Side-chain preferences of an antibody Fv against a nucleotidyltransferase domain

The starting design is an antibody Fv of 225 residues, set against a polymerase beta nucleotidyltransferase domain-containing protein from the Patescibacteria group.

Starting design: VH: QVQLQESGPGLVKPSQTLSLTCSFSGFGDSFGYYDYGWIRQPSGKGLEWLAYIEFDDSLEYNPSLKSRLTISKDTSKNQVSLKITSVTAADTAVYFCARVKRRTFTYWGQGTLVTVSS VL: DIQMTQSTSSLSASVGDRVTITCRASQRIKILLAWYQQKPGKAVKLLIYYASKLQSGVPSRFSGSGSGTDYTLTISSLQQEDFATYFCQQARSYSTTFGQGTKLEIK

Target: MDKKEYLSMSQSDRQKITNKIKEVLFADERIVFAYVFGSFLNSPSHRDIDVGIYLDNIARKDVFDGELEISKKISEACELPIDLIDIKILNFAPNHFLNNVFKNGAILFSKNEKLLSKIIEETSLNAVANEYFAYQSLKELVPK

Predicted structure:
Amino acid sequence: MDKKEYLSMSQSDRQKITNKIKEVLFADERIVFAYVFGSFLNSPSHRDIDVGIYLDNIARKDVFDGELEISKKISEACELPIDLIDIKILNFAPNHFLNNVFKNGAILFSKNEKLLSKIIEETSLNAVANEYFAYQSLKELVPK
Amino acid sequence: QVQLQESGPGLVKPSQTLSLTCSFSGFGDSFGYYDYGWIRQPSGKGLEWLAYIEFDDSLEYNPSLKSRLTISKDTSKNQVSLKITSVTAADTAVYFCARVKRRTFTYWGQGTLVTVSS
Amino acid sequence: DIQMTQSTSSLSASVGDRVTITCRASQRIKILLAWYQQKPGKAVKLLIYYASKLQSGVPSRFSGSGSGTDYTLTISSLQQEDFATYFCQQARSYSTTFGQGTKLEIK
């Protein structure tokens, strides 16, 4: 299937593709949880499928090769063009990015619900703290 | 559809700081999911990568220019910026911003000329 | 740093010709090689990534090949709109580098 054919597919056919991606990722022992996020969820004409994955052990230096490896694995197993799949390893993502993924994304699976819940809670708490500090900074700029 | 627009000063005096901004449209809420970068091209010469800013806010700079470069991102405005300090005539070039995927520049702006002259 | 060399700076060709542009890396880059097209007044366009994979929307007359240090861009039947400058780029290192470019001109 080429990318042009994917972009013309129905919602239910896109869900079948998403399920195939889920199966490939779930079988990878390294992956603890995965999300689909971005405009793919909101637009059938979206050109990329954005997939966030969290691994049980990975070094920052290995992220680039890891994302390429997993993208290639999905492309081959699902018979999808490799440029359709955008894999993002979430282990080092900043809190605002993670909060958006958890808030606006759709979970594919989790193998460790306690870890996922802890990360969601920590991300949510940091987002609130950051908003508070931004509010305090703006308040200090306003003359008394 | 994704669109990129560079904005810069056109003319900068030697020793000053060059500031560039790239505005992105057509991303909606997904702007923060991608990597972004800057490339430049001196007149009649090749392309030189300057910097990346990744979705996780990691920064990478061209080692030959690292001490003079600052890349930043403003997700609320869908903008990426580049500063180059202590400019010389060697910094005269067309400057491009681009969306990055796996260290490849998938979509480019049209470029903005910056001339460093007294 | 990985140096990228395009030994030919300029090529002359006619519409309909088969054109080959070469690029050599100073060390192995594991097919993490891209090709770009640049025309005056236009945004630079990605043609090929991973040495041989065609970017969406790029005509099928463009193809890429190579491995190790030696890579090739081929245009199978040159069209009027293909007269441009072509750059290769290694994506193996975070410190990415481009070849010097090959200008394809009308003969």
């Amino acid at each position: 299937m080429d990318k042009k054919e994917y972009l013309s597919m129905s919602q239910s056919d896109r869900q079948k593709i998403t399920n195939k991606i889920k199966e490939v990722l779930f079988a990878d022992e390294r992956i603890v949880f995965a999300y689909v996020f971005g405009s793919f969820l909101n637009s059938p004409s979206h050109r990329d499928i954005d997939v966030g994955i969290y691994l049980d052990n990975i070094a920052r230096k290995d992220v680039f090769d890891g994302e390429l490896e997993i993208s290639k694995k999905i492309s081959e197993a699902c018979e999808l063009p490799i440029d359709l799949i955008d894999i993002k390893i979430l282990n080092f993502a900043p809190n605002h990015f993670l909060n958006n993924v958890f808030k606006n994304g759709a979970i594919l699976f989790s193998k460790n619900e306690k870890l996922l819940s802890k990360i969601i809670e920590e991300t949510s708490l940091n987002a609130v703290a950051n908003e508070y500090f931004a509010y305090q900074s703006l308040k200090e700029l306003v003359p008394k | 559809q994704v669109q990129l627009q560079e904005s810069g000063p056109g003319l900068v005096k030697p020793s000053q700081t060059l500031s560039l901004t790239c505005s992105f449209s057509g991303f909606g809420d997904s702007f923060g999911y991608y990597d972004y970068g800057w490339i430049r091209q001196p007149s009649g010469k090749g392309l030189e990568w300057l910097a990346y800013i990744e979705f996780d806010d990691s920064l990478e700079y061209n080692p030959s220019l690292k001490s003079r470069l600052t890349i930043s991102k403003d997700t609320s405005k869908n903008q990426v910026s580049l500063k180059i300090t202590s400019v010389t005539a060697a910094d005269t070039a067309v400057y491009f911003c681009a969306r990055v995927k796996r260290r490849t520049f998938t979509y480019w702006g049209q470029g903005t000329l910056v001339t460093v002259s007294s | 740093d990985i140096q990228m060399t395009q030994s030919t700076s300029s090529l002359s060709a006619s519409v309909g010709d088969r054109v080959t542009i070469t690029c050599r890396a100073s060390q192995r880059i594991k097919i993490l090689l891209a090709w770009y097209q640049q025309k005056p007044g236009k945004a630079v366009k990605l043609l090929i990534y991973y040495a041989s994979k065609l970017q969406s929307g790029v005509p099928s007359r463009f193809s890429g090949s190579g491995s190790g240090t030696d890579y090739t861009l081929t245009i199978s039947s040159l069209q009027q709109e293909d007269f441009a400058t072509y750059f290769c780029q290694q994506a193996r290192s975070y410190s990415t580098t481009f070849g010097q470019g090959t200008k394809l001109e009308i003969k």

Numbering runs sequentially along each chain and follows no antibody scheme. Binder residues carry the label VH or VL, and all others belong to the target. Every structure and outcome here is a computed view of the interface, not a laboratory measurement.

The third VH loop lies against the target's helical Phe64 and Leu68 and the stretch from Asp83 to Asp86. The first and second VH loops reach Lys88 and Phe97, while VH Glu54 and VH Asp56 form salt bridges with Arg60. VL rests on Leu68, Ile82 and Asp83, and VL Arg92 pairs with Asp65. Each trial mutates the running best, which is initially this design.

1. VH Arg103Met replaces an arginine of the third loop that lies against the target's Phe64. With this mutation, predicted affinity falls. The variant has no reliable pose, so contacts cannot explain the loss, although a long, uncharged side chain appears insufficient.

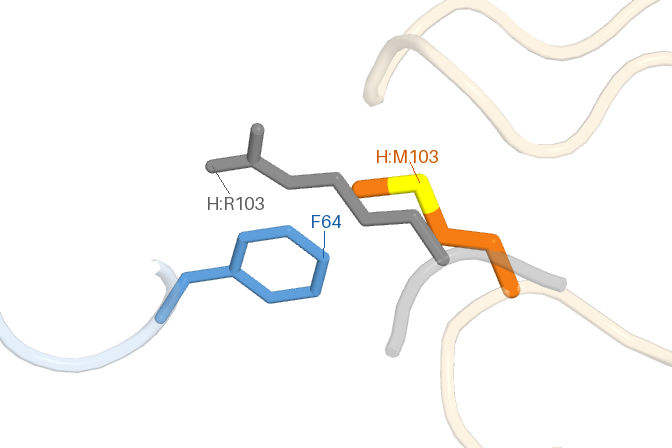
VH Arg103Met beside Phe64, with the old side chain in gray, the new one in orange and the target in blue. The close-ups each come from a single predicted structure, whose polar contacts are dashed; a bond that most other predictions lack is treated as absent in the text.

2. VH Arg103Leu puts a branched hydrocarbon in place of the same arginine on Phe64. Here the mutation lowers predicted binding. Again the binder cannot be placed with confidence. Since both nonpolar replacements fall short, the charge or flat guanidinium group of arginine may matter.

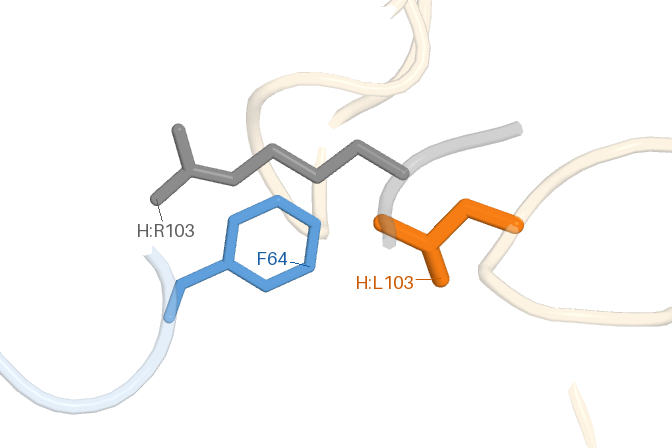
VH Arg103Leu beside the target's Phe64.

3. VH Tyr107Phe removes the hydroxyl from a third-loop tyrosine that hydrogen-bonds to Arg47. For this variant, computed binding is about steady, and the running best is unchanged. The phenylalanine makes no lasting contact with the target, which suggests that the hydrogen bond contributes little.

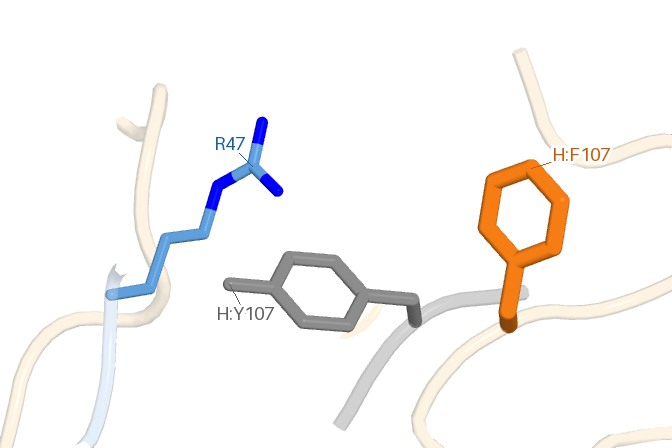
VH Tyr107Phe beside the target's Arg47.

4. VH Lys101Asp reverses the charge of a third-loop residue that hydrogen-bonds to the backbone of Asp83 and touches Asp86. The prediction is a regression from the running best. No dependable pose emerges, but repulsion between the new carboxylate and these target aspartates is a plausible cause.

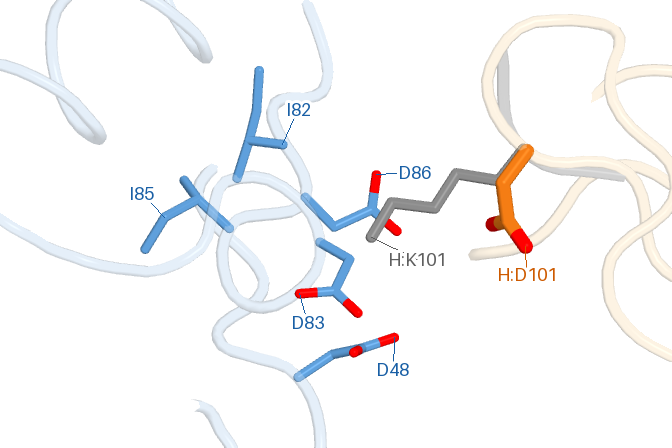
VH Lys101Asp, laid onto the earlier design's pose, with the target's Asp48, Asp83 and Asp86.

5. VH Tyr33Leu alters a first-loop residue that touches Phe37, Gly38, Phe97 and Asn100, with a hydrogen bond to Asn100 and a backbone hydrogen bond to Lys88. Modelled binding holds roughly steady against the running best, and the mutation is not retained. Leucine still touches Phe97 and Asn100. The pose shifts, and the third VH loop loses two hydrogen bonds to the target backbone, but new contacts may compensate, including VH Phe55 on Ala93 and a salt bridge from VH Arg102 to Asp86.

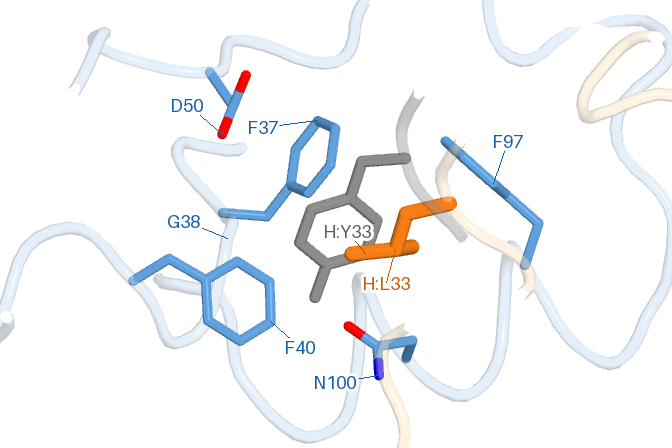
VH Tyr33Leu among the target's Phe37, Gly38, Phe97 and Asn100.

6. VH Arg102Val is paired with VL Ser56Asp. The arginine, in the third VH loop, rests on Phe64 and Leu68 and hydrogen-bonds to Ser71 and the backbone of Ile85; the serine, in the second VL loop, only grazes Lys3, Arg47 and Asp83. The resulting Fv is predicted to be a looser binder than the running best. Its placement is uncertain, and the effects of the two mutations cannot be separated.

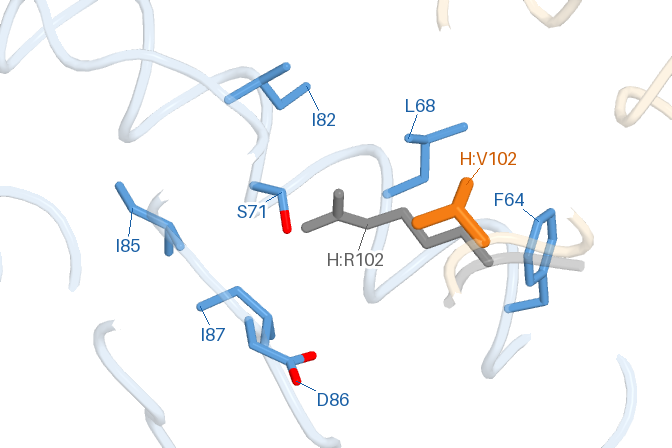
VH Arg102Val with the target's Phe64, Leu68, Ser71 and Ile85.

7. VH Arg102Lys changes that same arginine on Phe64 and Leu68 while keeping its charge. Through this mutation predicted affinity rises, and the variant becomes the running best. Lysine still touches Phe64, forms salt bridges with Glu67 and Asp86, and hydrogen-bonds to the backbone of Ile87. Its compact ammonium group probably fits better between the two carboxylates, outweighing the lost contacts of VH Lys101 with the Asp83 backbone and of VL Tyr49 with Ile82.

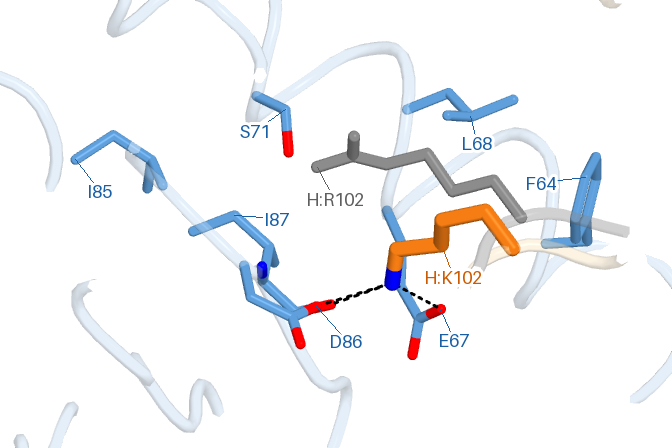
VH Arg102Lys with the target's Phe64, Glu67, Asp86 and Ile87.

8. VH Lys101Gln and VH Lys102Leu remove two adjacent charges. The first lysine now pairs with Asp48 and lies near the like-charged Lys3, while the second bridges Glu67 and Asp86. Here the pair lowers computed binding. In a shifted pose, glutamine hydrogen-bonds to the Ile85 backbone and leucine rests on Phe64 and Leu68. Salt bridges gained elsewhere, VH Asp35 with Lys88 and VH Arg99 with Asp48, apparently do not make up for those removed.

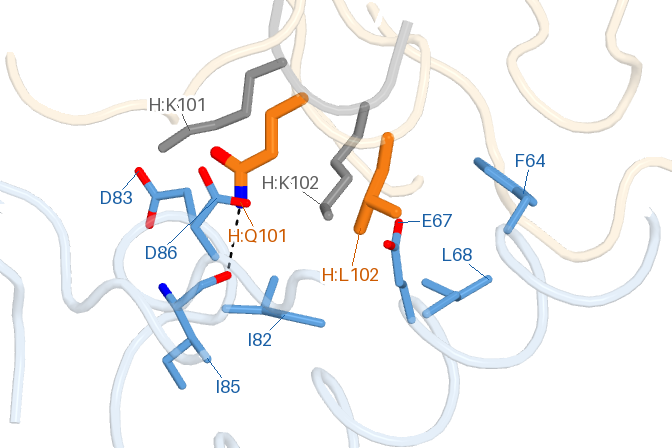
VH Lys101Gln and VH Lys102Leu with the target's Phe64, Glu67, Leu68, Ile85 and Asp86.

9. VL Tyr94Pro changes a residue of the third VL loop that has no persistent contact with the target. For this variant, predicted binding is higher, and the proline is carried forward. It makes no persistent contact either, so contacts do not explain the gain. Proline restricts the backbone and might hold the loop in a favorable shape.

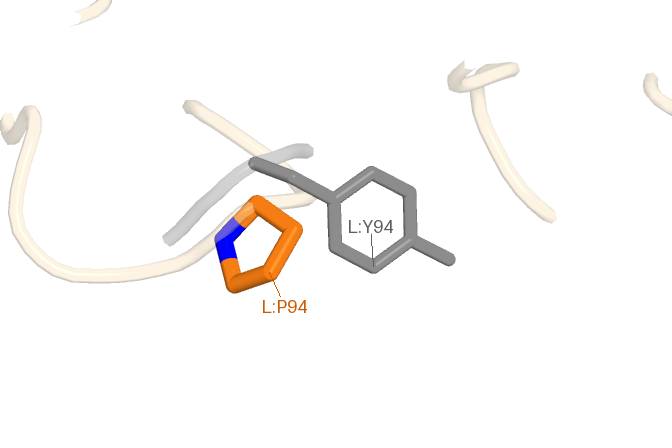
VL Tyr94Pro, with no target residue near enough to be drawn.

10. VH Ser58Tyr and VH Lys101His are introduced together. The serine, in the second loop, hydrogen-bonds to Arg60, and the lysine pairs with Asp48. The prediction is a large improvement on the running best, and both mutations are kept. Tyrosine lies against Arg60, and histidine hydrogen-bonds to Asp86. As the pose shifts, VH Tyr33 reaches His96, VH Phe55 reaches Pro94, and VH Glu54 regains a salt bridge with Arg60. The gain may reflect this broader reseating, and neither mutation can be credited alone.

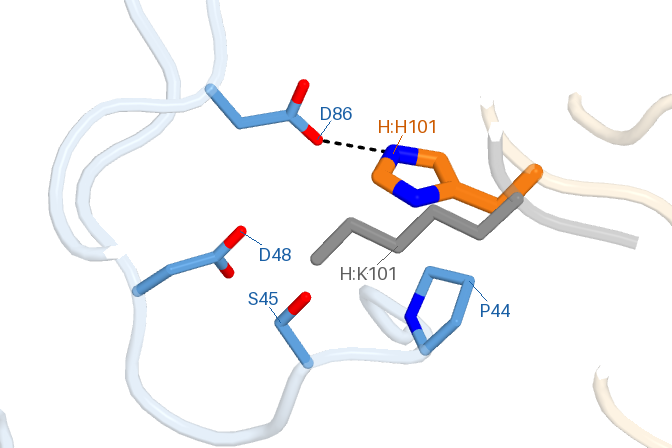
VH Lys101His with the target's Pro44, Ser45, Asp48 and Asp86.

11. VH Phe55Lys replaces a second-loop ring that sits against Lys88, Ala93, Pro94 and Phe97. Modelled binding deteriorates sharply from the running best. The Fv adopts a different pose, in which the lysine pairs with Asp86 and touches Phe97. The largely nonpolar patch probably suits a ring much better than a charge, even one that finds a partner elsewhere.

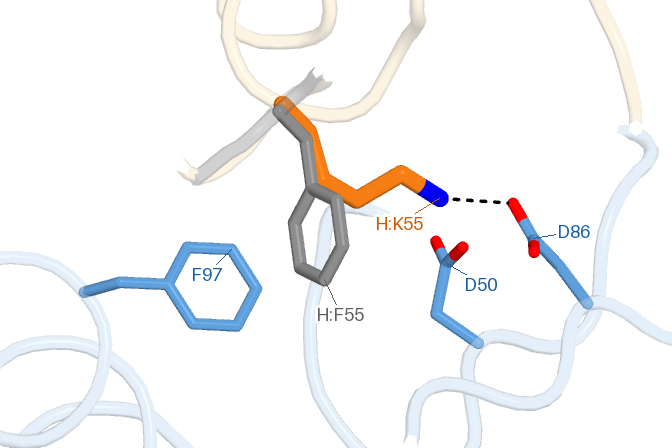
VH Phe55Lys, with the old binder laid onto the new pose, beside the target's Asp50, Asp86 and Phe97.

12. VH Tyr34Lys places a charge at a first-loop position that has no stable target contact. The resulting Fv is expected to bind far more loosely than the running best. Lysine forms salt bridges with Asp48, Asp50 and Asp86, but the pose shifts: VH Tyr33 leaves His96 for Phe37, Gly38 and Lys88, and VH Phe55 loses Ala93 and Pro94. The acidic cluster may draw the binder away from a better fit.

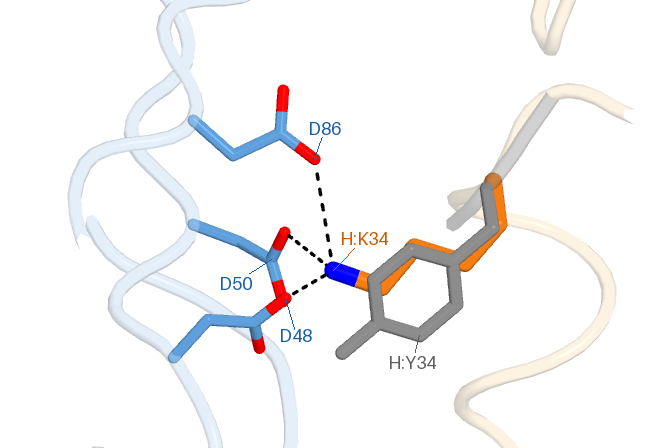
VH Tyr34Lys, with the old binder laid onto the new pose, beside the target's Asp48, Asp50 and Asp86.

13. VH Lys102Leu, now alone, removes the lysine that bridges Glu67 and Asp86 and bonds to the Ile87 backbone. With this mutation, predicted affinity falls steeply. Leucine touches Phe64, Glu67 and Leu68, and a shift in pose takes VH Tyr33 off His96 and VH Phe55 off Pro94. Nonpolar contact with the helix seems a poor substitute for the lysine's polar bonds.

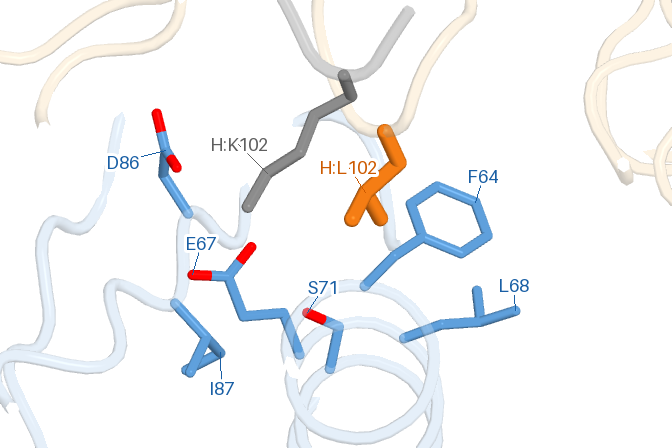
VH Lys102Leu with the target's Phe64, Glu67, Leu68, Asp86 and Ile87.

14. VH Tyr34Arg is combined with VH His101Lys. The tyrosine has no regular target partner, and the histidine hydrogen-bonds to Asp86. Here the pair lowers modelled binding. Arginine pairs with Asp48, Asp50 and Asp86 but approaches the positive Lys88, while lysine pairs with Asp48, bonds to the Asp83 backbone and touches Asp86. VH Tyr33 and VH Phe55 change contacts as in trial 12, which may again cost more than the salt bridges supply.

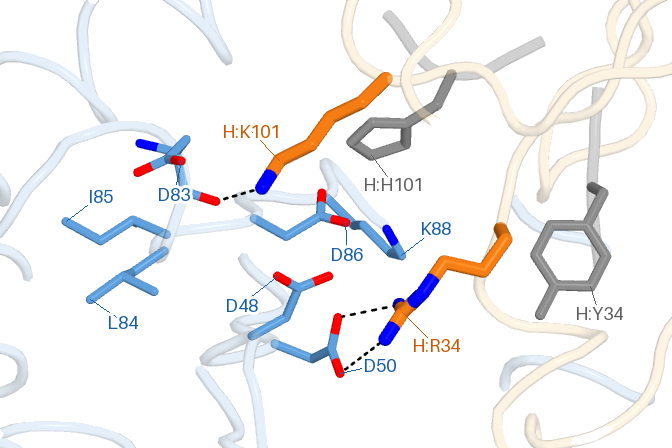
VH Tyr34Arg and VH His101Lys with the target's Asp48, Asp50, Asp83, Asp86 and Lys88.

15. VH Tyr34Arg alone replaces the same unengaged tyrosine. For this variant, computed binding is far lower. Arginine again joins the three aspartates near Lys88, and the contacts with His96, Ala93 and Pro94 are again lost, suggesting that either positive side chain displaces the Fv. The milder loss in trial 14 implies that VH Lys101 partly offsets the cost in this setting.

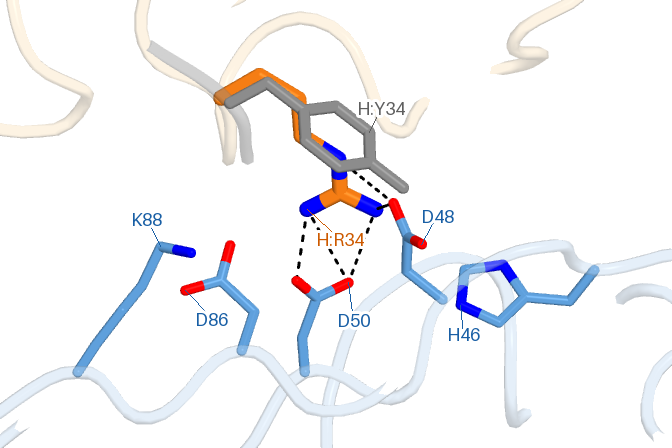
VH Tyr34Arg, with the old binder laid onto the new pose, beside the target's Asp48, Asp50, Asp86 and Lys88.

16. VH Lys102Phe accompanies VL Tyr50Leu. The lysine links Glu67, Asp86 and Ile87, and the tyrosine, in the second VL loop, covers Leu68, Ile82 and Asp83. The prediction is a large regression from the running best. Phenylalanine touches Phe64, Glu67, Leu68, Ser71 and Ile82, leucine keeps Leu68 and Ile82, and the pose slips from His96, Ala93 and Pro94. Judging by trial 13, losing the lysine could account for the result, so the effect of the VL mutation is unresolved.

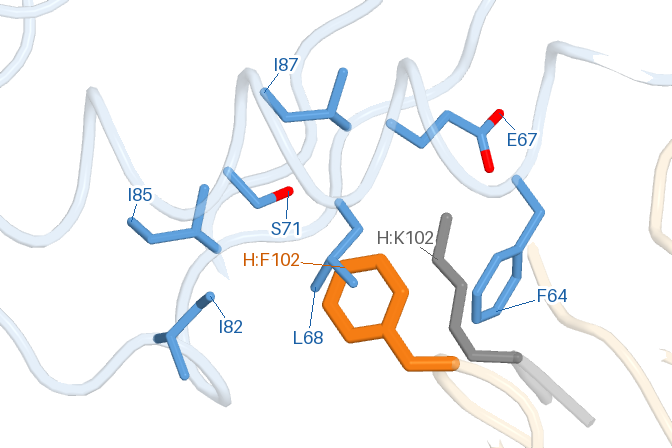
VH Lys102Phe with the target's Phe64, Glu67, Leu68, Ser71 and Ile82.

The best design overall is that of trial 10, carrying VH Ser58Tyr, VH Lys101His, VH Arg102Lys and VL Tyr94Pro. It is predicted to bind far better than the starting design, and its interface is modelled with confidence.

Final design: VH: QVQLQESGPGLVKPSQTLSLTCSFSGFGDSFGYYDYGWIRQPSGKGLEWLAYIEFDDYLEYNPSLKSRLTISKDTSKNQVSLKITSVTAADTAVYFCARVHKRTFTYWGQGTLVTVSS VL: DIQMTQSTSSLSASVGDRVTITCRASQRIKILLAWYQQKPGKAVKLLIYYASKLQSGVPSRFSGSGSGTDYTLTISSLQQEDFATYFCQQARSPSTTFGQGTKLEIK

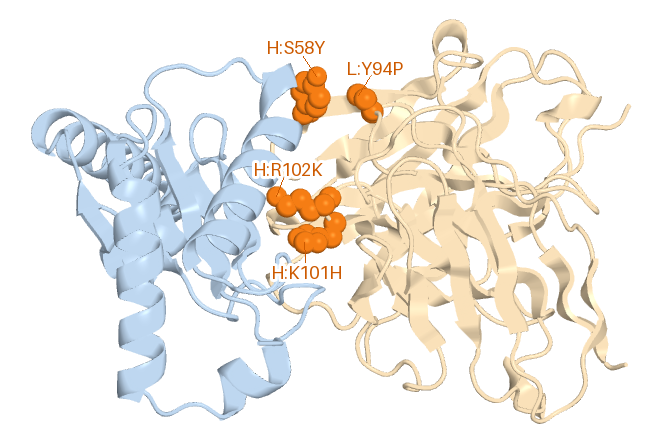
The whole final complex, with the target in pale blue, the binder in pale orange and the side chains that differ from the start as orange spheres.

Against this target, the predictions favor a precisely placed positive charge together with aromatic packing. Lysine at VH 102, joining Glu67, Asp86 and the Ile87 backbone, does better than arginine and much better than leucine. Phenylalanine at VH 55 covers Lys88, Ala93, Pro94 and Phe97, and arginine at VH 103 is preferred to methionine or leucine on Phe64. VH Tyr58 on Arg60 and VH His101 at Asp86 are favored as a pair, and proline at VL 94 helps without any lasting target contact.

Around this core, the favored design sets acidic VH Glu54 and VH Asp56 against Arg60 and VL Arg92 against Asp65, while VL Leu32, VL Tyr49, VL Tyr50 and VL Lys53 together cover Phe64, Leu68, Ile82 and Asp83. None of these is varied alone. VH Tyr33 rests on His96, Phe97 and Asn100, although in the starting design leucine serves about as well there, as does phenylalanine at VH 107.

The predictions disfavor aspartate at VH 101, nonpolar replacements at VH 102 and VH 103, lysine at VH 55, and lysine or arginine at VH 34. Additional salt bridges to the target's aspartates appear to be a poor exchange when they pull the first and second VH loops away from Ala93, Pro94 and His96.